The target is a pyridoxamine 5'-phosphate oxidase family protein from Gordonia.

Target sequence: MALTKPEREAFLSEPHVAALSVEAEPGRAPLTVPVWYQYEPGGRPWLLTGTESRKLQLIRTAGRFTLMVDEVSPRLMYVAVSGDAVDMVPGTRGDLQEMAARYLPPQAVDPYVEMAEKDHGPQTKLFLEPKQWVSLDLGAL

Starting antibody Fv, numbered sequentially along each chain: VH: QVQLVQSGAEVKKPGASVKVSCKAFGYTFTDYLIHWVRQAPGQGLEWVGWINPRYGITNYAQKFQGRVTMTRDTSISTAYMELSRLRSDDTAVYYCARGPGSPHILDIWGQGTMVTVSS VL: DIQMTQSPSSVSASVGDRVTIACRASESIDTNLNWYQQRPGKAPQLLIYAADILQSGVPSRFSGSGSGTDFTLTINSLQPEDFATYYCQQMDEYPPTFGGGTKLEIK

This is the structural model for those sequences.
């Protein structure tokens, strides 16, 4: 059963690791990689990615991408949201901290942020304007 | 048995804050959203917001943005709603209700907590 | 916000009667409509979700129908315990909104 709008938005608000999918050159399968993202119901998902990363290059070219999240327990379900890539701005340390706190235990946040600033290079904060949703809830198995 | 048990009635003056508790029994607390819904005397029902107990993520009705804070303590399976800068039109029974992530229903309700705001 | 309008605001009926309560949404909500019963002095209880699915434990004399903007709750063969206030609620968009209620009174 497909999720209603409030249901899929509530699910996307949870810190699942998303599969990002973006079209590649003609004749090639889409690039699909795991990402962290932030989302509040009714808003635009956003993510941080290396300013020179391959995924960002492809997103700039395509102008669009998909995020898909799922879980198996307590319910077997998934949500995919596709749309336009909008508002690419420099990522900040505050953005890194917010993202890390969403996915990591509190004591791991500062070490991760320090490592990311040192090792990952400049980051771009990228927003998704949702256009299409696909979802399924199979319930508790 | 699945149930939600709320804290007792409160009488407050305008400008004060109130914090209502909602303790869950008989199910895995972190598997369900806790919604808060209020009902002014003789009136209908108004959604305040929800908290996801697993992650602590909240979603508030815009009307309450800036005045409501929802929290939880997973070690005692308890959700809380705090409403600040109270005014007389905040007088209502405040319910917590359990909702699965899907379908978005309110299948188990607490008994309600009367909050009276008067000078 | 999606406004939910219930009619009538109250209805008097006798045990054994059939009663129909209407709920109208200000824009299409597909079938994302729930019905709750609230007895005097009690918390609401879920009766129906997704417009026409009975919650577990709800007697079969309750039924729901509709899609889009117009929905109905029907109670066949009223029982003494059915005298209560009934609320519809949309959950198609945030914020979830409730109808104003329909009070069902004994005649």
């Amino acid at each position: 059963m497909a999720l209603t709008k409030p249901e899929r938005e509530a699910f996307l608000s949870e810190p699942h690791v998303a599969a990002l999918s973006v079209e590649a050159e003609p004749g090639r399968a889409p690039l699909t990689v795991p990402v962290w993202y932030q989302y509040e119901p009714g808003g635009r998902p956003w993510l941080l990615t290396g300013t020179e990363s391959r995924k960002l290059q492809l997103i700039r070219t395509a102008g669009r991408f998909t995020l898909m999240v799922d879980e198996v327990s307590p319910r077997l379900m998934y949500v995919a949201v596709s749309g336009d890539a909008v508002d690419m701005v420099p990522g900040t340390r505050g953005d890194l901290q917010e993202m890390a706190a969403r996915y990591l235990p509190p004591q791991a946040v500062d070490p991760y942020v320090e490592m990311a600033e040192k090792d990952h290079g400049p980051q771009t904060k990228l927003f998704l304007e949702p256009k299409q949703w696909v979802s399924l809830d199979l319930g508790a198995l | 048995q699945v149930q939600l048990v709320q804290s007792g009635a409160e009488v407050k003056k305008p400008g004060a804050s109130v914090k209502v508790s909602c303790k869950a029994f008989g199910y895995t607390f972190t598997d369900y959203l806790i919604h808060w819904v209020r009902q002014a005397p003789g009136q209908g029902l108004e959604w305040v917001g929800w908290i996801n107990p697993r992650y602590g993520i909240t979603n508030y009705a815009q009307k309450f943005q800036g005045r409501v804070t929802m929290t939880r303590d997973t070690s005692i399976s308890t959700a809380y709603m705090e409403l600040s800068r109270l005014r007389s039109d905040d007088t209502a029974v405040y319910y917590c209700a359990r909702g699965p992530g899907s379908p978005h229903i309110l299948d188990i309700w607490g008994q309600g907590t009367m909050v009276t705001v008067s000078s | 916000d999606i406004q939910m309008t219930q009619s009538p605001s109250s209805v008097s009926a006798s045990v054994g009667d059939r009663v129909t309560i209407a709920c109208r949404a200000s824009e299409s909500i597909d079938t994302n409509l729930n019905w709750y019963q609230q007895r005097p002095g009690k918390a609401p209880q879920l009766l129906i979700y997704a417009a026409d699915i009975l919650q577990s434990g709800v007697p079969s004399r309750f039924s729901g129908s509709g899609s889009g903007t117009d929905f109905t709750l029907t109670i066949n063969s009223l029982q003494p315990e059915d005298f209560a206030t009934y609320y519809c609620q949309q959950m198609d968009e945030y914020p979830p909104t409730f109808g104003g209620g329909t009070k069902l009174e004994i005649k």

All structures and binding effects here are predicted from computer models, not measured.

Problem: Does the light-chain E93I variant gain or lose affinity compared with the starting design?

Solution: It is predicted to lose a great deal. Light-chain E93, in CDR-L3, only grazes the target's K5 and P6, yet with isoleucine there the antibody cannot be placed reliably on the target. The acid may offer a useful attraction to K5, though such slight contacts hardly explain so large a loss. The starting design remains the running best.

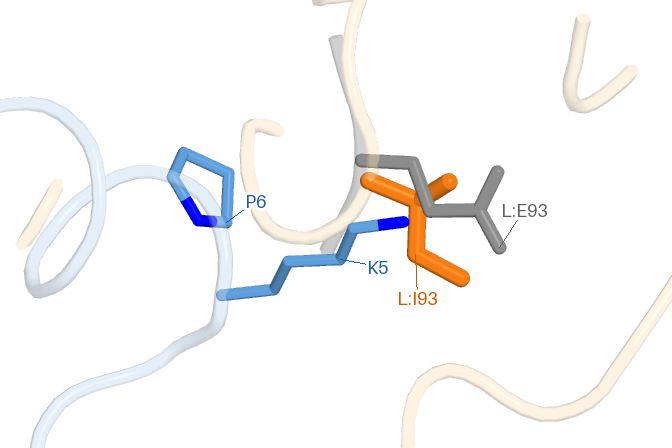
Light-chain E93I is laid onto the earlier design's pose, with the old side chain in gray, the new one in orange, and target K5 and P6 in blue. Only one of the repeated predictions is pictured each time, with dashes for its possible hydrogen bonds; the text follows the consensus of the predictions, so the two can differ.

Problem: Is the heavy-chain H104F variant predicted to be the better binder?

Solution: Yes, it is predicted to be better. At this CDR-H3 position, both rings rest against the target's P6 and E7, and the backbone hydrogen-bonds to E7. Light-chain M91 also gains a backbone hydrogen bond to target T4. Phenylalanine is less polar than histidine and probably suits the hydrocarbon ring of proline better. H104F is carried forward.

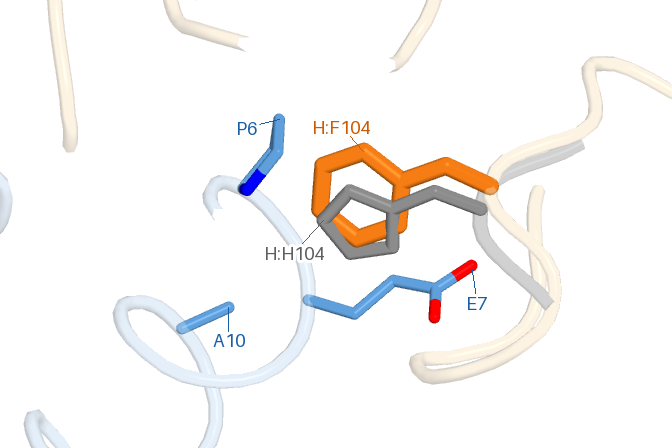
Heavy-chain H104F is shown with target P6, E7 and A10.

Problem: Are heavy-chain G101I and light-chain D92Y, made together, expected to increase affinity?

Solution: Yes, an increase is expected. Heavy-chain G101, in CDR-H3, scarcely reaches target E7, whereas isoleucine lies against E7, A10, F11, E14 and M77, a partly nonpolar patch. Light-chain 92 only brushes target K5 and P6, as either aspartate or tyrosine. The new packing is a plausible source of the gain, but this round cannot separate the two substitutions. Both join the running best.

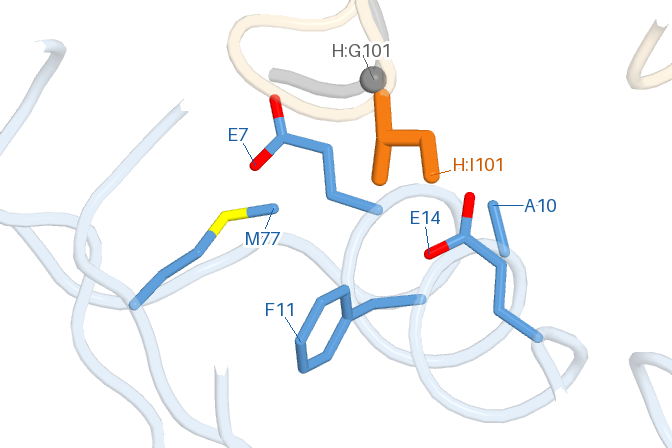
Heavy-chain G101I is shown with target E7, A10, F11, E14 and M77.

Problem: What does light-chain P96F do to affinity for the target?

Solution: It leaves predicted affinity about the same. The CDR-L3 proline makes no lasting contact, while phenylalanine reaches target P6, and heavy-chain F104 picks up target A10. Meanwhile, heavy-chain N59 loses target P41, and heavy-chain I101 loses target E7 and M77. The gains and losses may cancel, and the running best keeps its proline.

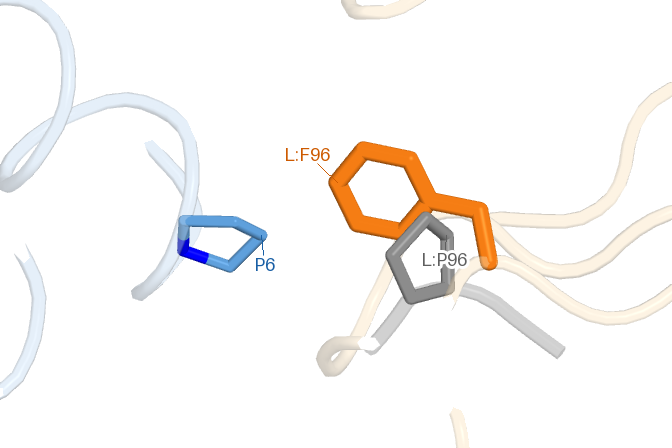
Light-chain P96F is shown with target P6.

Problem: Does heavy-chain L33F leave binding intact?

Solution: Yes, predicted binding is essentially untouched. Leucine at this CDR-H1 position has no consistent partner, and the larger ring reaches target A10. Light-chain E93 gains a salt bridge to target K5, but heavy-chain I101 comes away from target E14. The added contacts bring no clear net benefit, so L33F is left behind.

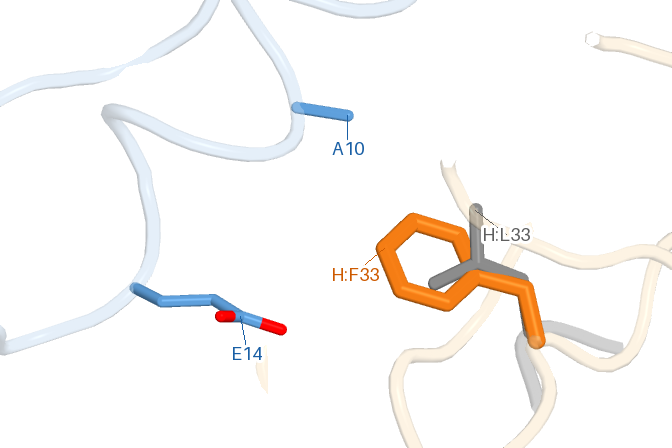
Heavy-chain L33F is shown with target A10 and E14.

Problem: Could heavy-chain P103D boost binding?

Solution: No, it is predicted to reduce binding sharply. Heavy-chain P103 only skims the target's E7, R75 and D137, and the aspartate variant yields no dependable model of the complex. Proline may hold CDR-H3 in shape between two residues that hydrogen-bond to the target. Aspartate would relax that restraint and put a negative charge near two target acids. Proline stays.

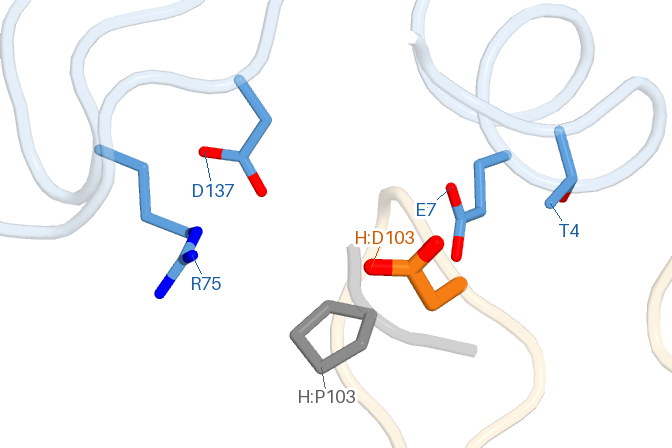
Heavy-chain P103D is laid onto the earlier design's pose beside target T4, E7, R75 and D137.

Problem: Does the heavy-chain S102G variant gain or lose affinity?

Solution: It loses heavily in the prediction. The serine sits against target E7, hydrogen-bonds to D137, and makes a backbone hydrogen bond to R75. With glycine, no convincing bound arrangement emerges. Removing the hydroxyl and making the backbone more flexible probably undermines these polar contacts together. The running best keeps serine.

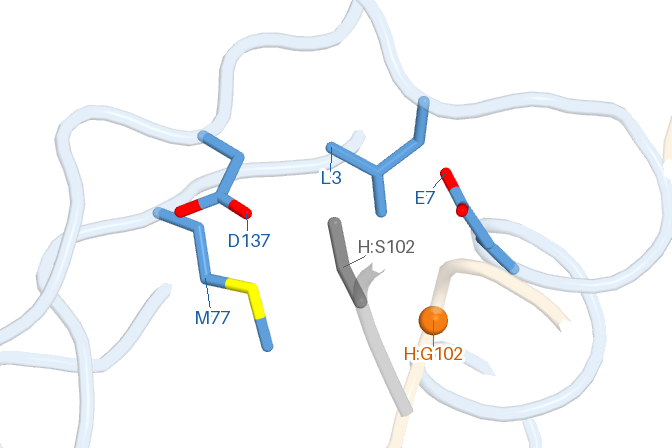
Heavy-chain S102G is laid onto the earlier design's pose beside target L3, E7, M77 and D137.

Problem: Is the heavy-chain F104R variant predicted to bind better than the running best?

Solution: No, it is predicted to be far worse. Phenylalanine lies against target P6 and E7, whereas the arginine variant cannot be positioned with any certainty. Arginine could in principle pair with E7, but a flexible, charged side chain seems a poor replacement for a flat ring against P6. Phenylalanine is retained.

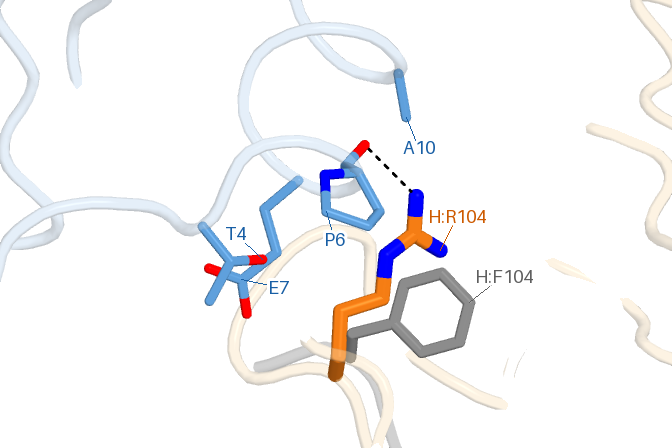
Heavy-chain F104R is shown with target T4, P6, E7 and A10.

Problem: Is light-chain N32Y expected to increase affinity?

Solution: No, little change is expected. Asparagine and tyrosine at this CDR-L1 position both rest on target T4, so the larger side chain finds no new partner. Light-chain Y94 loses its contact with target P41, with no evident overall cost. The substitution is not kept.

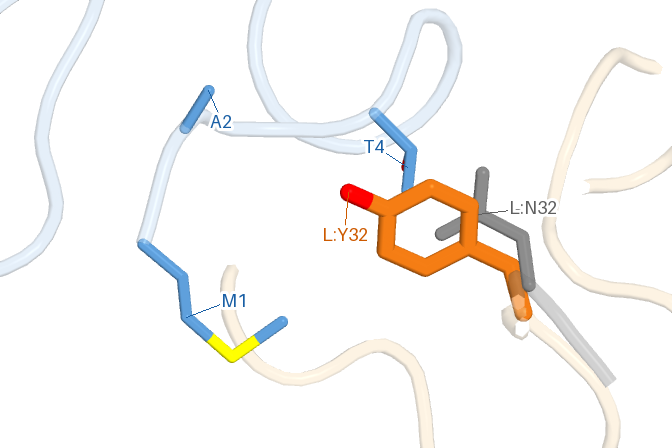
Light-chain N32Y is shown with target M1, A2 and T4.

Problem: What does heavy-chain I101R do to affinity?

Solution: It leaves computed affinity roughly unchanged. Isoleucine's broad packing gives way to salt bridges with target E14 and E71, and heavy-chain F104 gains target A10. However, heavy-chain S102 loses its packing against target E7 and its backbone bond to R75, and light-chain N32 loses target T4. This site offers both nonpolar surface and acids, so charge pairing apparently makes up for what is lost. Isoleucine stays in the running best.

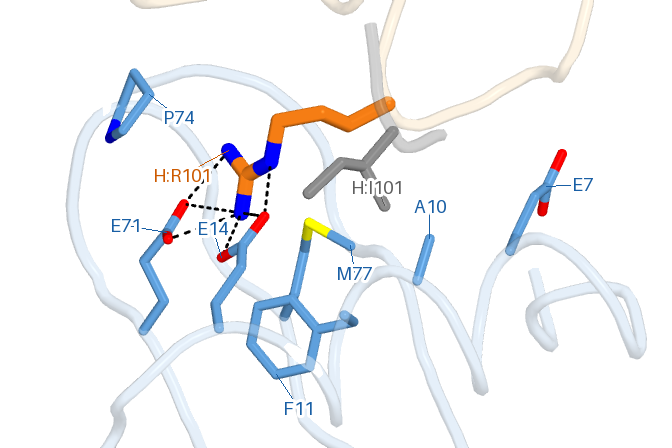
Heavy-chain I101R is shown with target E7, A10, F11, E14, E71, P74 and M77.

Problem: Do heavy-chain I57P and light-chain M91R together leave binding intact?

Solution: No, they are predicted to impair it. Heavy-chain 57, in CDR-H2, contacts target S13 either way. Light-chain 91 keeps its backbone bond to target T4 but trades packing there for a salt bridge to E7, and light-chain Y94 loses target P41. Proline may strain its loop, or the salt bridge may not repay the cost of stripping water from two charges. This round cannot tell which substitution is responsible, and neither is kept.

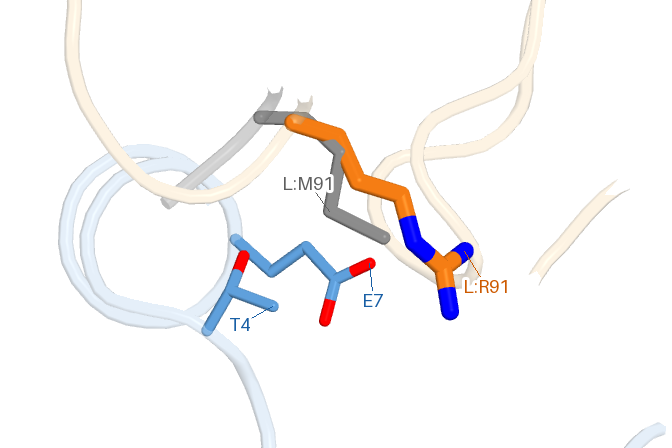
Light-chain M91R is shown with target T4 and E7.

Problem: Could heavy-chain Y55L strengthen binding?

Solution: No, modelled binding falls steeply. The CDR-H2 tyrosine lies across target E14 and P15, while leucine meets P15 and R102 and gives up E14. Heavy-chain I101 also loses target M77, and light-chain Y94 loses target P41. Each of those two losses is tolerated in an earlier round, which suggests that the broad ring over E14 and P15 is what matters. Tyrosine stays.

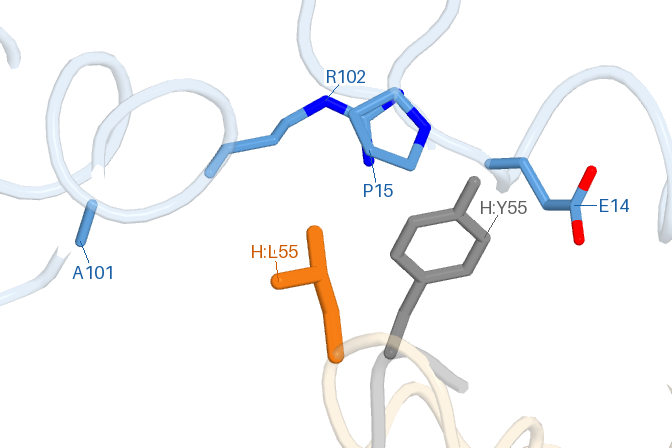
Heavy-chain Y55L is shown with target E14, P15, A101 and R102.

Problem: Does the heavy-chain F104V variant gain or lose affinity?

Solution: It is predicted to lose by a wide margin. Valine still touches target P6 and E7 and keeps the backbone bond to E7, and only the contact between heavy-chain I101 and target E7 disappears. That explains little of the loss. A short, branched side chain probably covers the same partners less fully than the ring of histidine or phenylalanine. The running best is unchanged.

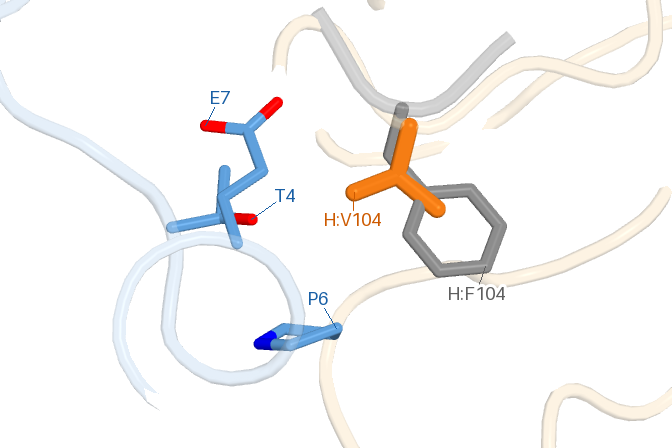
Heavy-chain F104V is shown with target T4, P6 and E7.

Problem: Is light-chain N32D expected to raise affinity?

Solution: Yes, a rise is expected. Aspartate rests against target T4 just as asparagine does, so the contacts do not account for the gain. A negative charge may be welcome near target K5 and the start of its helix, which would also fit the lack of benefit from uncharged tyrosine. N32D enters the running best.

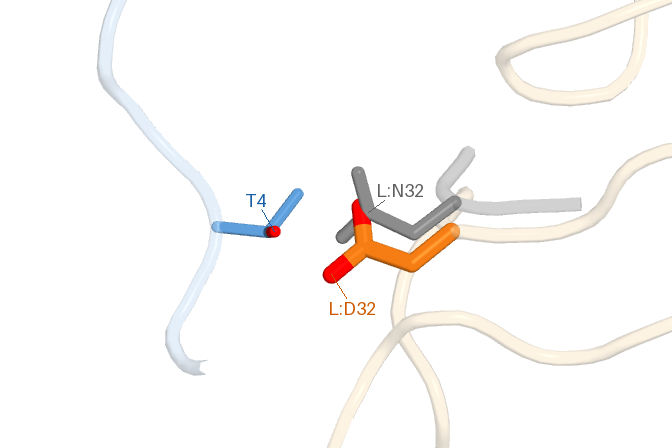
Light-chain N32D is shown with target T4.

Problem: With light-chain D32 now in place, what does heavy-chain F104R do to affinity?

Solution: It again lowers predicted affinity greatly. Phenylalanine holds its packing against target P6 and E7 and its backbone bond to E7, while arginine leaves the binding mode uncertain. The added acid on the light chain offers no rescue, suggesting that the trouble is local to heavy-chain 104. Phenylalanine remains.

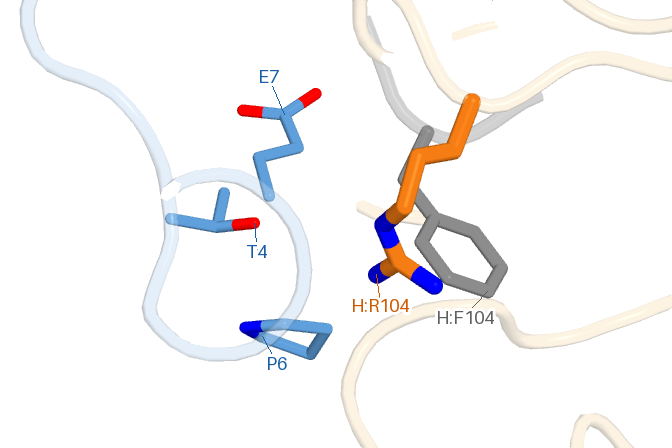
Heavy-chain F104R is shown with target T4, P6 and E7.

Problem: Does light-chain Y94M leave binding intact?

Solution: Yes, computed binding stays about level. The CDR-L3 tyrosine hydrogen-bonds to the backbone of target P6 and lies against P6 and P41. Methionine keeps only the packing against P6, while heavy-chain W50 gains a contact with target P41 that may compensate. The hydrogen bond appears dispensable, but with no clear gain the substitution is not kept.

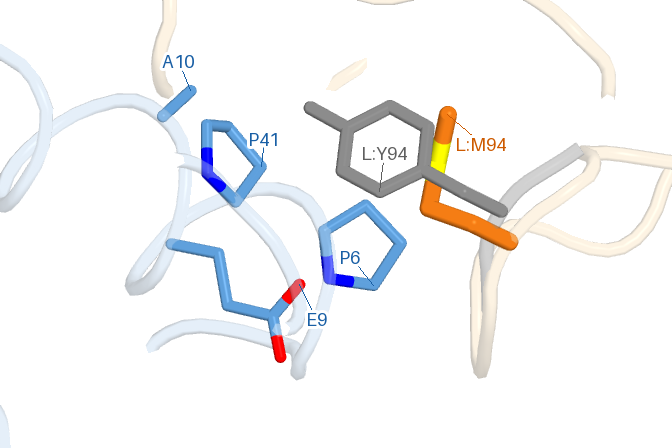
Light-chain Y94M is shown with target P6, E9, A10 and P41.

The best design of the series carries heavy-chain G101I and H104F with light-chain N32D and D92Y. It is predicted to bind far better than the starting design, and its interface is modelled with confidence.

Its sequence: VH: QVQLVQSGAEVKKPGASVKVSCKAFGYTFTDYLIHWVRQAPGQGLEWVGWINPRYGITNYAQKFQGRVTMTRDTSISTAYMELSRLRSDDTAVYYCARGPISPFILDIWGQGTMVTVSS VL: DIQMTQSPSSVSASVGDRVTIACRASESIDTDLNWYQQRPGKAPQLLIYAADILQSGVPSRFSGSGSGTDFTLTINSLQPEDFATYYCQQMYEYPPTFGGGTKLEIK

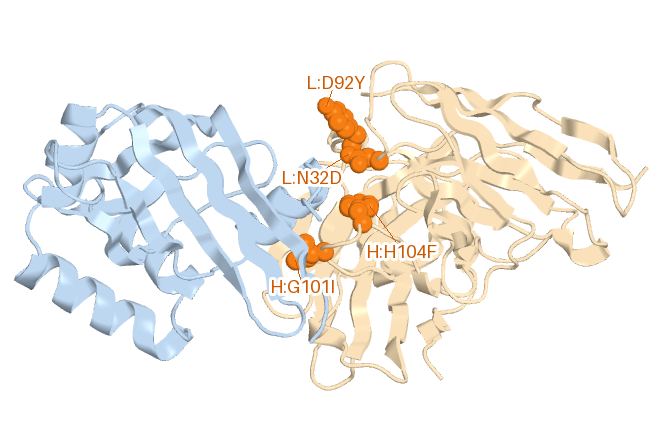
The whole final complex is shown with the target in pale blue, the binder in pale orange, and the side chains that differ from the start as orange spheres.

What, then, does this target want from a binder? The predictions favor a CDR-H3 that fits closely against the target helix bearing P6, E7, A10 and F11. Heavy-chain 104 does best with a nonpolar aromatic ring, supported by proline at 103 and by a serine at 102 that hydrogen-bonds to target E7, R75 and D137. Heavy-chain 101 can either pack through isoleucine or pair with target acids through arginine.

Around that core, the predictions favor tyrosine at heavy-chain 55, over target E14 and P15, and acids at light-chain 32 and 93, near target T4 and K5. Light-chain 94 accepts tyrosine or methionine against target P6, while new rings at heavy-chain 33 or light-chain 32 and 96 bring no clear benefit.

The predictions argue against arginine or valine at heavy-chain 104, aspartate at 103, glycine at 102 and leucine at 55. They also disfavor isoleucine at light-chain 93 and the pairing of heavy-chain I57P with light-chain M91R.